Client: How does a small helical binder grip a surface that mixes greasy side chains, charged groups and exposed backbone? The target is bacterial D,D-heptose 1,7-bisphosphate phosphatase: MRRALFLDRDGVINKEVNYLHKIQDFEFIEGIFETCRFFQDRNYLLIVVTNQSGIGRNIYSEDDFRILNDWMLQQFERQGVKINKVYYSPFHPKYGVGKYLHDSWCRKPNPGMLIQARDEFNINFCKSILVGDKESDIEAGLNAGVMLNVLVRSGHIINENVTKANAIIDSILGLPNFVYTLDFID

The starting minibinder has 63 residues: SDEEEVAELAKQFIESGYDSVDFSKVLNIADRVGKKSPIVAFIARIVFKLYQKKKEREAKEKQ

Here is the predicted structure of the unmutated complex.
């Protein structure tokens, strides 16, 4: 079975910008490439799981998302990082338009994207990590059975007093040192 | 002190049979102070290993 690092995109990989869909507005968060290399070197799969309700709210298209996503993956490859898969949910249960008005199993806090990744890559969740910037990310990881669910301060404002996250760190940059402190990886 | 606080939370976690709510508090304190205190880092590693074993057993029981 494989181990995985599950990454939210907005607030973890890139600076949070509402309904980010243009390359010119995409700014990588400090330390994302080094952190990804750290885990890739230790045989973790790198998997992005992202809610993209801007698609369902007709703010940008699936093609806009695909173009940005392909560019992002290229930047990772230039840095020696292979993102193994990007899963996204375009749905929104309240503000989705047409077919996107749906409480999808794939939309976090539902675990559907994580379960799909598990089945696709034969992932051991008990040896895996999830990093997100919202409580719904943490809840998705807990619902799926991911062992270590980490909340970052680098995206949305978080309520540190009531989170179910296993830990809170300032950003993705701190993740290698944090997992080292726990002796979580070999 | 942070060391005393971590030790007390770890003791409570172990005594509750690893069902208690305060596991995340142990990890958060350990993250903040573990760089400065090897004792805190060591305690946090033990607590996490126990938690990890519990979660692995629970996952197997669901199979």
């Amino acid at each position: 079975m494989r181990r995985a690092l599950f990454l939210d995109r907005d607030g973890v990989i890139n600076k949070e910008v509402n309904y980010l869909h243009k390359i010119q507005d995409f700014e990588f968060i400090e330390g994302i490439f080094e952190t990804c290399r750290f885990f890739q070197d230790r045989n973790y799969l790198l998997i992005v799981v992202t809610n993209q309700s801007g698609i369902g709210r007709n703010i940008y298209s699936e093609d806009d998302f695909r173009i940005l996503n392909d560019w992002m993956l290229q930047q990772f490859e230039r840095q020696g990082v292979k993102i193994n898969k990007v899963y996204y949910s375009p749905f929104h249960p309240k503000y989705g338009v047409g077919k996107y008005l749906h409480d999808s199993w794939c939309r976090k806090p539902n675990p559907g994207m994580l379960i799909q990744a598990r089945d696709e890559f034969n992932i051991n969740f008990c040896k895996s990590i999830l990093v997100g910037d919202k409580e719904s990310d943490i809840e998705a990881g807990l619902n799926a059975g991911v062992m270590l669910n980490v909340l970052v301060r680098s995206g949305h404002i978080i309520n540190e007093n009531v989170t179910k996250a296993n830990a809170i760190i300032d950003s993705i940059l701190g993740l290698p040192n944090f997992v080292y402190t726990l002796d979580f990886i070999d | 002190s942070d060391e005393e606080e971590v030790a007390e939370l770890a003791k409570q976690f172990i005594e509750s049979g690893y069902d208690s709510v305060d596991f995340s508090k142990v990890l958060n304190i350990a993250d903040r102070v573990g760089k400065k205190s090897p004792i805190v880092a060591f305690i946090a590693r033990i607590v996490f290993k126990l938690y990890q074993k519990k979660k692995e057993r629970e996952a197997k029981e669901k199979q």

Consultant: It must cover nonpolar patches while giving polar groups partners to replace the water they lose. Every structure and binding effect here is a model prediction, not an experimental finding. Residues numbered above 100 are the target's; the rest are the binder's.

Client: The first design swaps Glu15 to Lys and Gln52 to Glu. Glu15, in helix 1, has no stable contact; Gln52, in helix 3, rests on target Met147. Is this predicted to be a poorer binder than the start?

Consultant: Yes, poorer, with no reliable pose. A carboxylate may suit the nonpolar methionine badly, but either swap could be responsible.

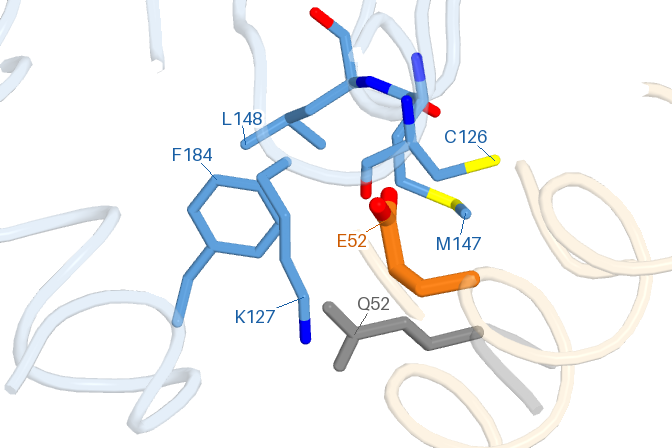
Gln52 to Glu is overlaid on the earlier pose near target Met147 and Phe184, with the old side chain gray, the new orange and target residues blue. The close-ups each come from a single predicted structure, whose polar contacts are dashed; the text follows the consensus of the predictions, so the two can differ.

Client: Lys49, in helix 3, hydrogen-bonds to the backbone of target Asp183. Describe the predicted consequence of Lys49 to Glu.

Consultant: Decline. The pose is uncertain, but glutamate cannot donate that bond and may repel the aspartate.

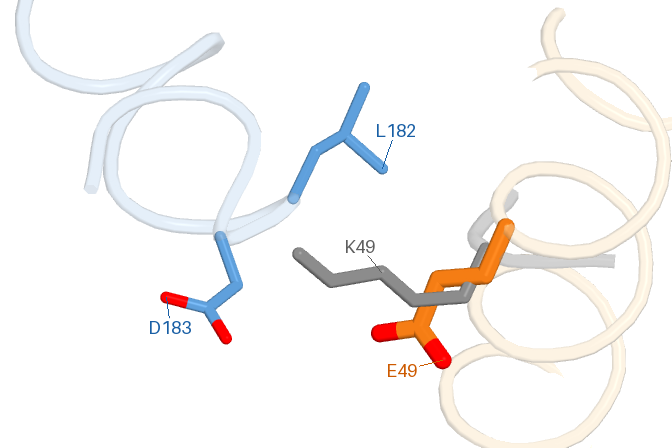
Lys49 to Glu appears beside target Leu182 and Asp183.

Client: Does Gln52 to Arg, at the Met147 contact, strengthen the modelled hold?

Consultant: Yes, it does, making this the incumbent. Arg52 keeps Met147, lies against Phe184 and hydrogen-bonds to its backbone, so reach probably helps. In helix 2, Phe23 gains contact with Asn166, Leu27 with Phe178, and Ser24 bonds to the Ala165 backbone. Lys49 loses its backbone bond.

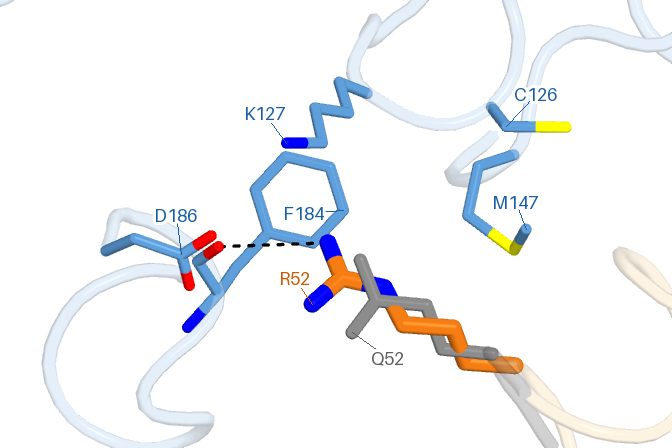
Gln52 to Arg is shown with target Met147, Phe184 and Asp186.

Client: Asn28, in helix 2, hydrogen-bonds to the backbone of target Ile168. Would adopting Asn28 to Arg improve our hit?

Consultant: No, a predicted setback, without a dependable pose. Arginine may be too long for a bond the short amide makes.

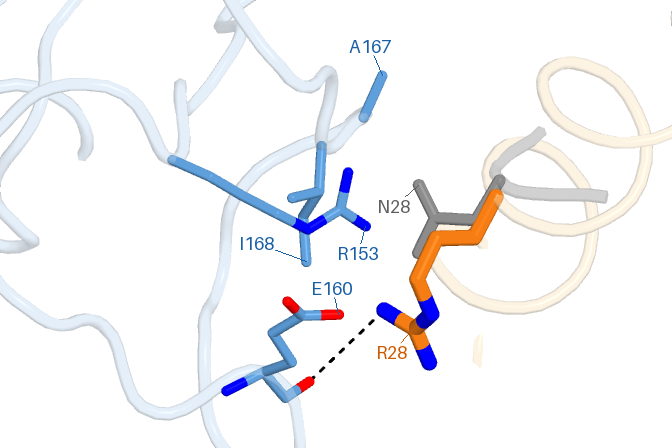
Asn28 to Arg appears near target Ala167 and Ile168.

Client: Tyr51, in helix 3, touches Met147 and hydrogen-bonds to Asn166; Arg52 spans Met147 and Phe184. True or false: Tyr51 to Ser with Arg52 to Gln changes predicted binding very little.

Consultant: False; it deteriorates sharply, leaving no trustworthy pose. Glutamine undoes the earlier gain, and removing the aromatic ring probably costs more.

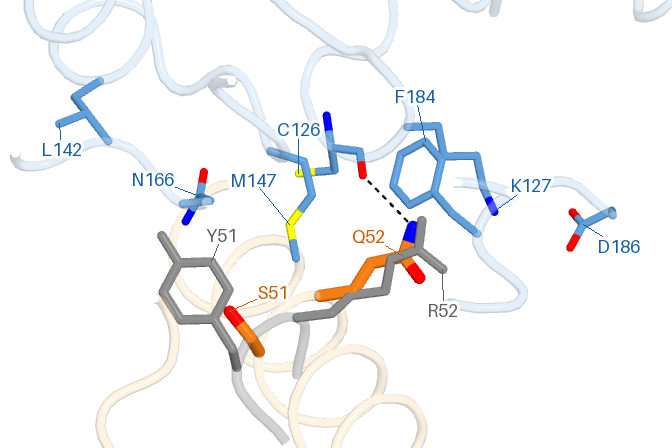
Tyr51 to Ser and Arg52 to Gln appear with target Met147, Asn166 and Phe184.

Client: Arg45, in helix 3, bonds to the Thr181 backbone and touches Leu182 and Asp183. Is Arg45 to Lys, with Asn28 to Arg at the Ile168 contact, a poorer binder than the incumbent?

Consultant: Yes, predicted to be poorer, with its placement unresolved. Arg28 already hurts alone, so this says little about lysine.

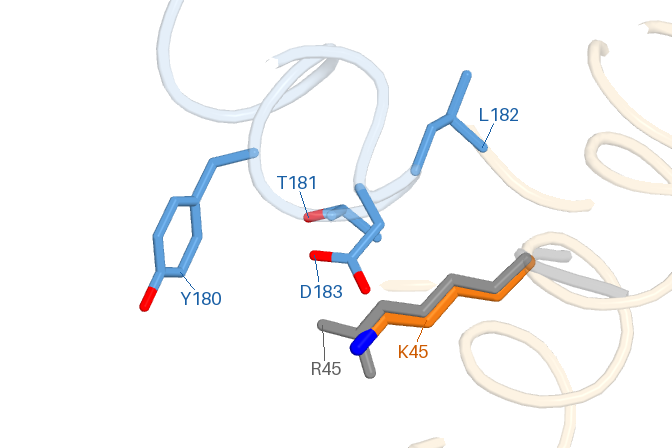
Arg45 to Lys is shown beside target Thr181, Leu182 and Asp183.

Client: Phe23 leans on Asn166, while Ala44, in helix 3, grazes Leu182. What is predicted for Phe23 to His with Ala44 to Ser?

Consultant: Decline, and a large one. No convincing pose emerges. Both swaps add polarity, possibly disturbing packing at the interface or within the binder.

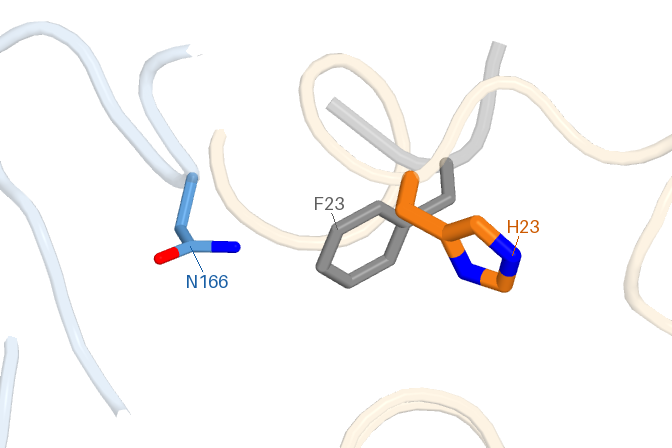
Phe23 to His appears next to target Asn166.

Client: Asp31, in helix 2, sits against target Phe178, and Arg45 still bonds to Thr181. Does Asp31 to Ala with Arg45 to Lys strengthen the hold?

Consultant: Yes, predicted binding strengthens greatly, and both swaps enter the incumbent. Ala31 retains Phe178; Lys45 lies along Thr181, Leu182 and Asp183 without the backbone bond. Ser24 gains contact with Asn166 and Phe48 with Met147, while Tyr51 loses its Asn166 bond. Removing charge beside an aromatic ring plausibly helps, but neither swap is isolated.

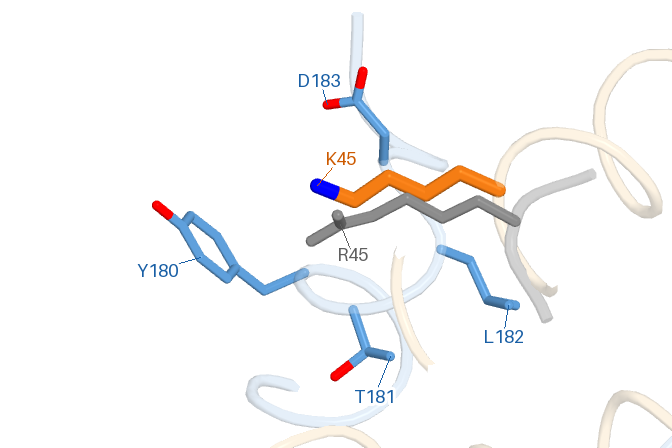
Arg45 to Lys is drawn with target Thr181, Leu182 and Asp183.

Client: In this incumbent, Arg52 touches Met147, bonds to the Phe184 backbone and forms a salt bridge with Asp186. Would Arg52 to Phe improve our hit?

Consultant: No, a large predicted setback. The ring meets Cys126, Lys127 and Met147 but cannot make arginine's polar links, which likely explains the loss. Glu56 also leaves Cys126, although Lys45 gains a salt bridge with Asp183.

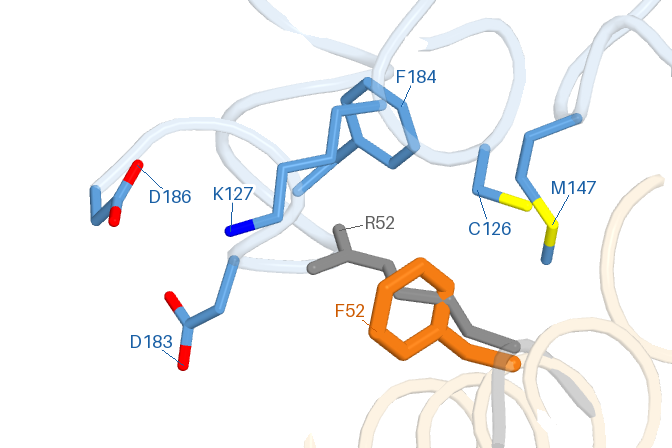
Arg52 to Phe appears among target Cys126, Lys127, Met147 and Phe184.

Client: Phe48, in helix 3, contacts Met147, Leu182 and Phe184; Lys45 runs along Thr181 through Asp183. True or false: Lys45 to Arg with Phe48 to Glu hardly changes modelled binding.

Consultant: False; it deteriorates greatly, and the pose is unreliable. Putting charge into a hydrophobic patch is the likelier cause, though Arg45 may contribute.

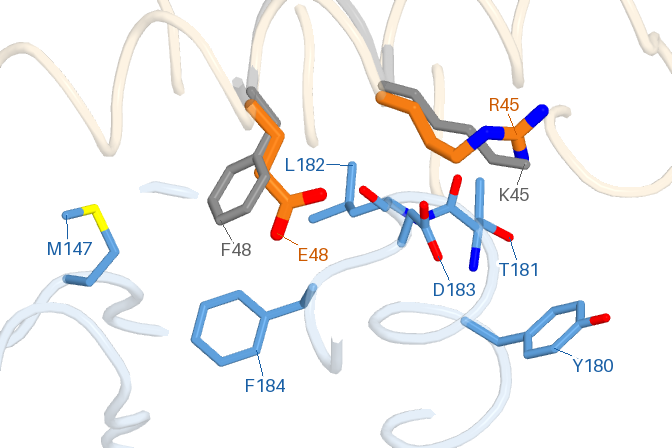
Lys45 to Arg and Phe48 to Glu are overlaid on the earlier pose near target Met147, Leu182 and Phe184.

Client: Ala44 only brushes Leu182, which Lys45 also contacts. Is Ala44 to Lys with Lys45 to Arg a poorer binder?

Consultant: Yes, far poorer in the prediction. Lys44 touches Leu182, bonds to its backbone and forms a salt bridge with Asp183. However, Arg45 scarcely reaches Asp183, and Asn28 loses its Ile168 bond. The new contacts may come at the price of shifting the binder.

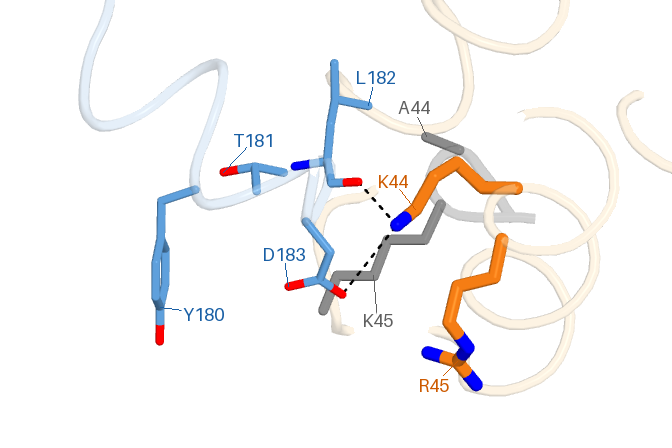
Ala44 to Lys and Lys45 to Arg appear beside target Leu182 and Asp183.

Client: Ser24 bonds to the Ala165 backbone and touches Asn166; Ala59, in helix 3, skims Cys126. Give a verdict on the computed effect of Ser24 to Asp with Ala59 to Glu.

Consultant: Decline, a steep one. Glu59 rests on Cys126, and Asp24 bonds to Asn166 but loses Ala165. Aspartate's inability to donate a hydrogen bond may matter, though the swaps are inseparable here.

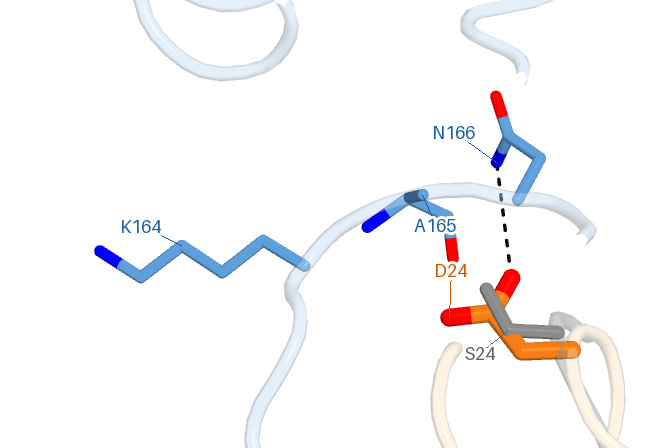
Ser24 to Asp is shown with target Lys164, Ala165 and Asn166.

Client: Ala31 sits on Phe178; Leu50, in helix 3, has no lasting target contact. Does Ala31 to Lys with Leu50 to Phe strengthen the hold?

Consultant: No, predicted binding gets much weaker, with no settled pose. Lysine may crowd Phe178, or Phe50 may disturb the binder's own packing.

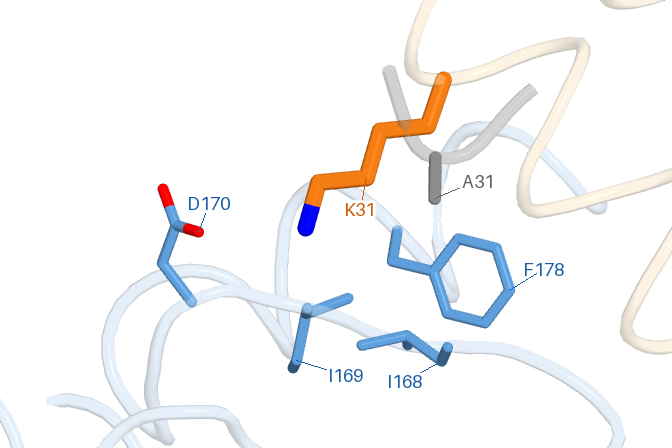
Ala31 to Lys is overlaid on the earlier pose near target Ile169 and Phe178.

Client: Tyr51 now rests on Met147. Would trading the incumbent for Tyr51 to His improve our hit?

Consultant: No, a major predicted setback. Histidine only grazes Met147 and Asn166, Ser24 slips off Asn166, and Arg52 loses its Phe184 bond. The larger ring probably covers the methionine better and steadies other contacts.

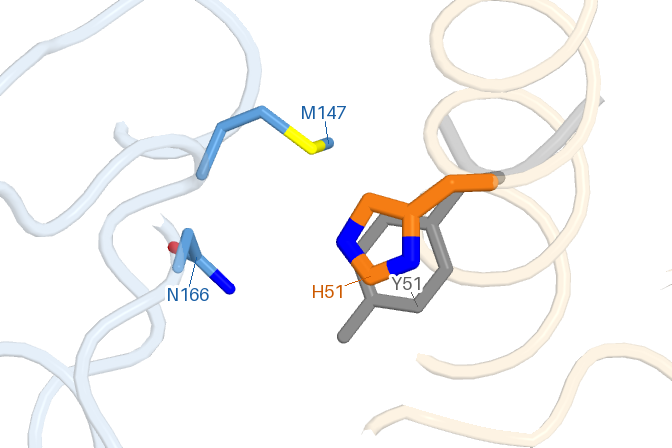
Tyr51 to His appears with target Met147 and Asn166.

Client: Ala31 touches Phe178, and Phe48 covers Met147, Leu182 and Phe184. True or false: Ala31 to Glu with Phe48 to Asp changes expected binding very little.

Consultant: False; it deteriorates severely, without a credible pose. Both swaps put carboxylates against nonpolar surfaces, where shedding water is presumably costly.

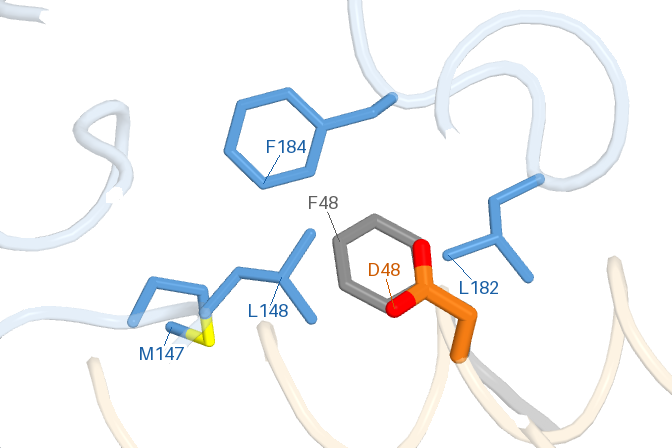
Phe48 to Asp is overlaid on the earlier pose near target Met147, Leu182 and Phe184.

Client: Ser24 still engages Ala165 and Asn166, while Lys49 hardly reaches Asp183. Is Ser24 to Asn with Lys49 to Arg a poorer binder?

Consultant: No, it is predicted to be better and becomes the incumbent. Asn24 keeps the Ala165 backbone bond and adds a hydrogen bond to Asn166; Arg49 forms a salt bridge with Asp183, though Phe48 loses Leu182. The amide's ability to both donate and accept, arginine's reach, or both could explain the gain.

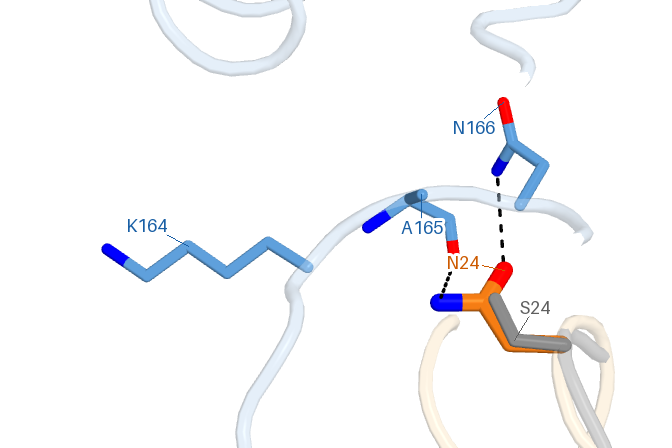
Ser24 to Asn is drawn beside target Ala165 and Asn166.

Client: Which design is best overall?

Consultant: That one, carrying Ser24 to Asn, Asp31 to Ala, Arg45 to Lys, Lys49 to Arg and Gln52 to Arg. Its interface is confidently modelled, and it is predicted to bind far better than the start: SDEEEVAELAKQFIESGYDSVDFNKVLNIAARVGKKSPIVAFIAKIVFRLYRKKKEREAKEKQ

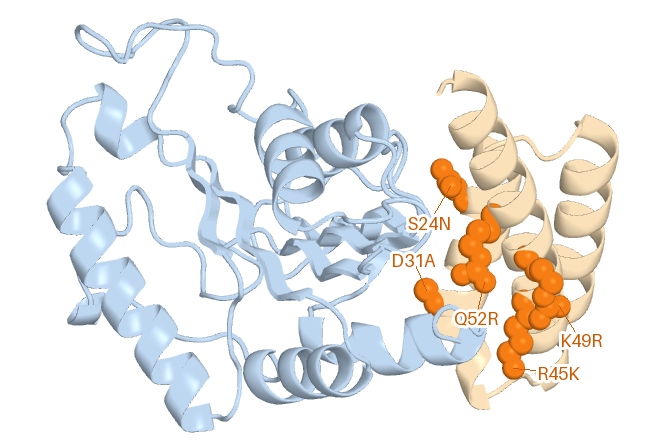
The final complex shows the target in pale blue, the binder in pale orange and the changed side chains as orange spheres.

Client: So what does this target want?

Consultant: The predictions favor nonpolar packing framed by hydrogen bonds to the target's backbone. On helix 2, that means amides at 24 and 28 for Ala165 and Ile168, Phe23 against Asn166, and Leu27 and a small, uncharged residue at 31 against Phe178. On helix 3, they favor aromatic Phe48 and Tyr51 on Met147, Arg52 reaching the Phe184 backbone, and Lys45 and Arg49 near Asp183. They disfavor acids at 24, 31, 48, 49 and 52, arginine at 28, lysine at 31 or 44, smaller residues at 51 and phenylalanine at 52. Single swaps inform positions 28, 49, 51 and 52; the other preferences rest on paired swaps or contacts alone and are less certain.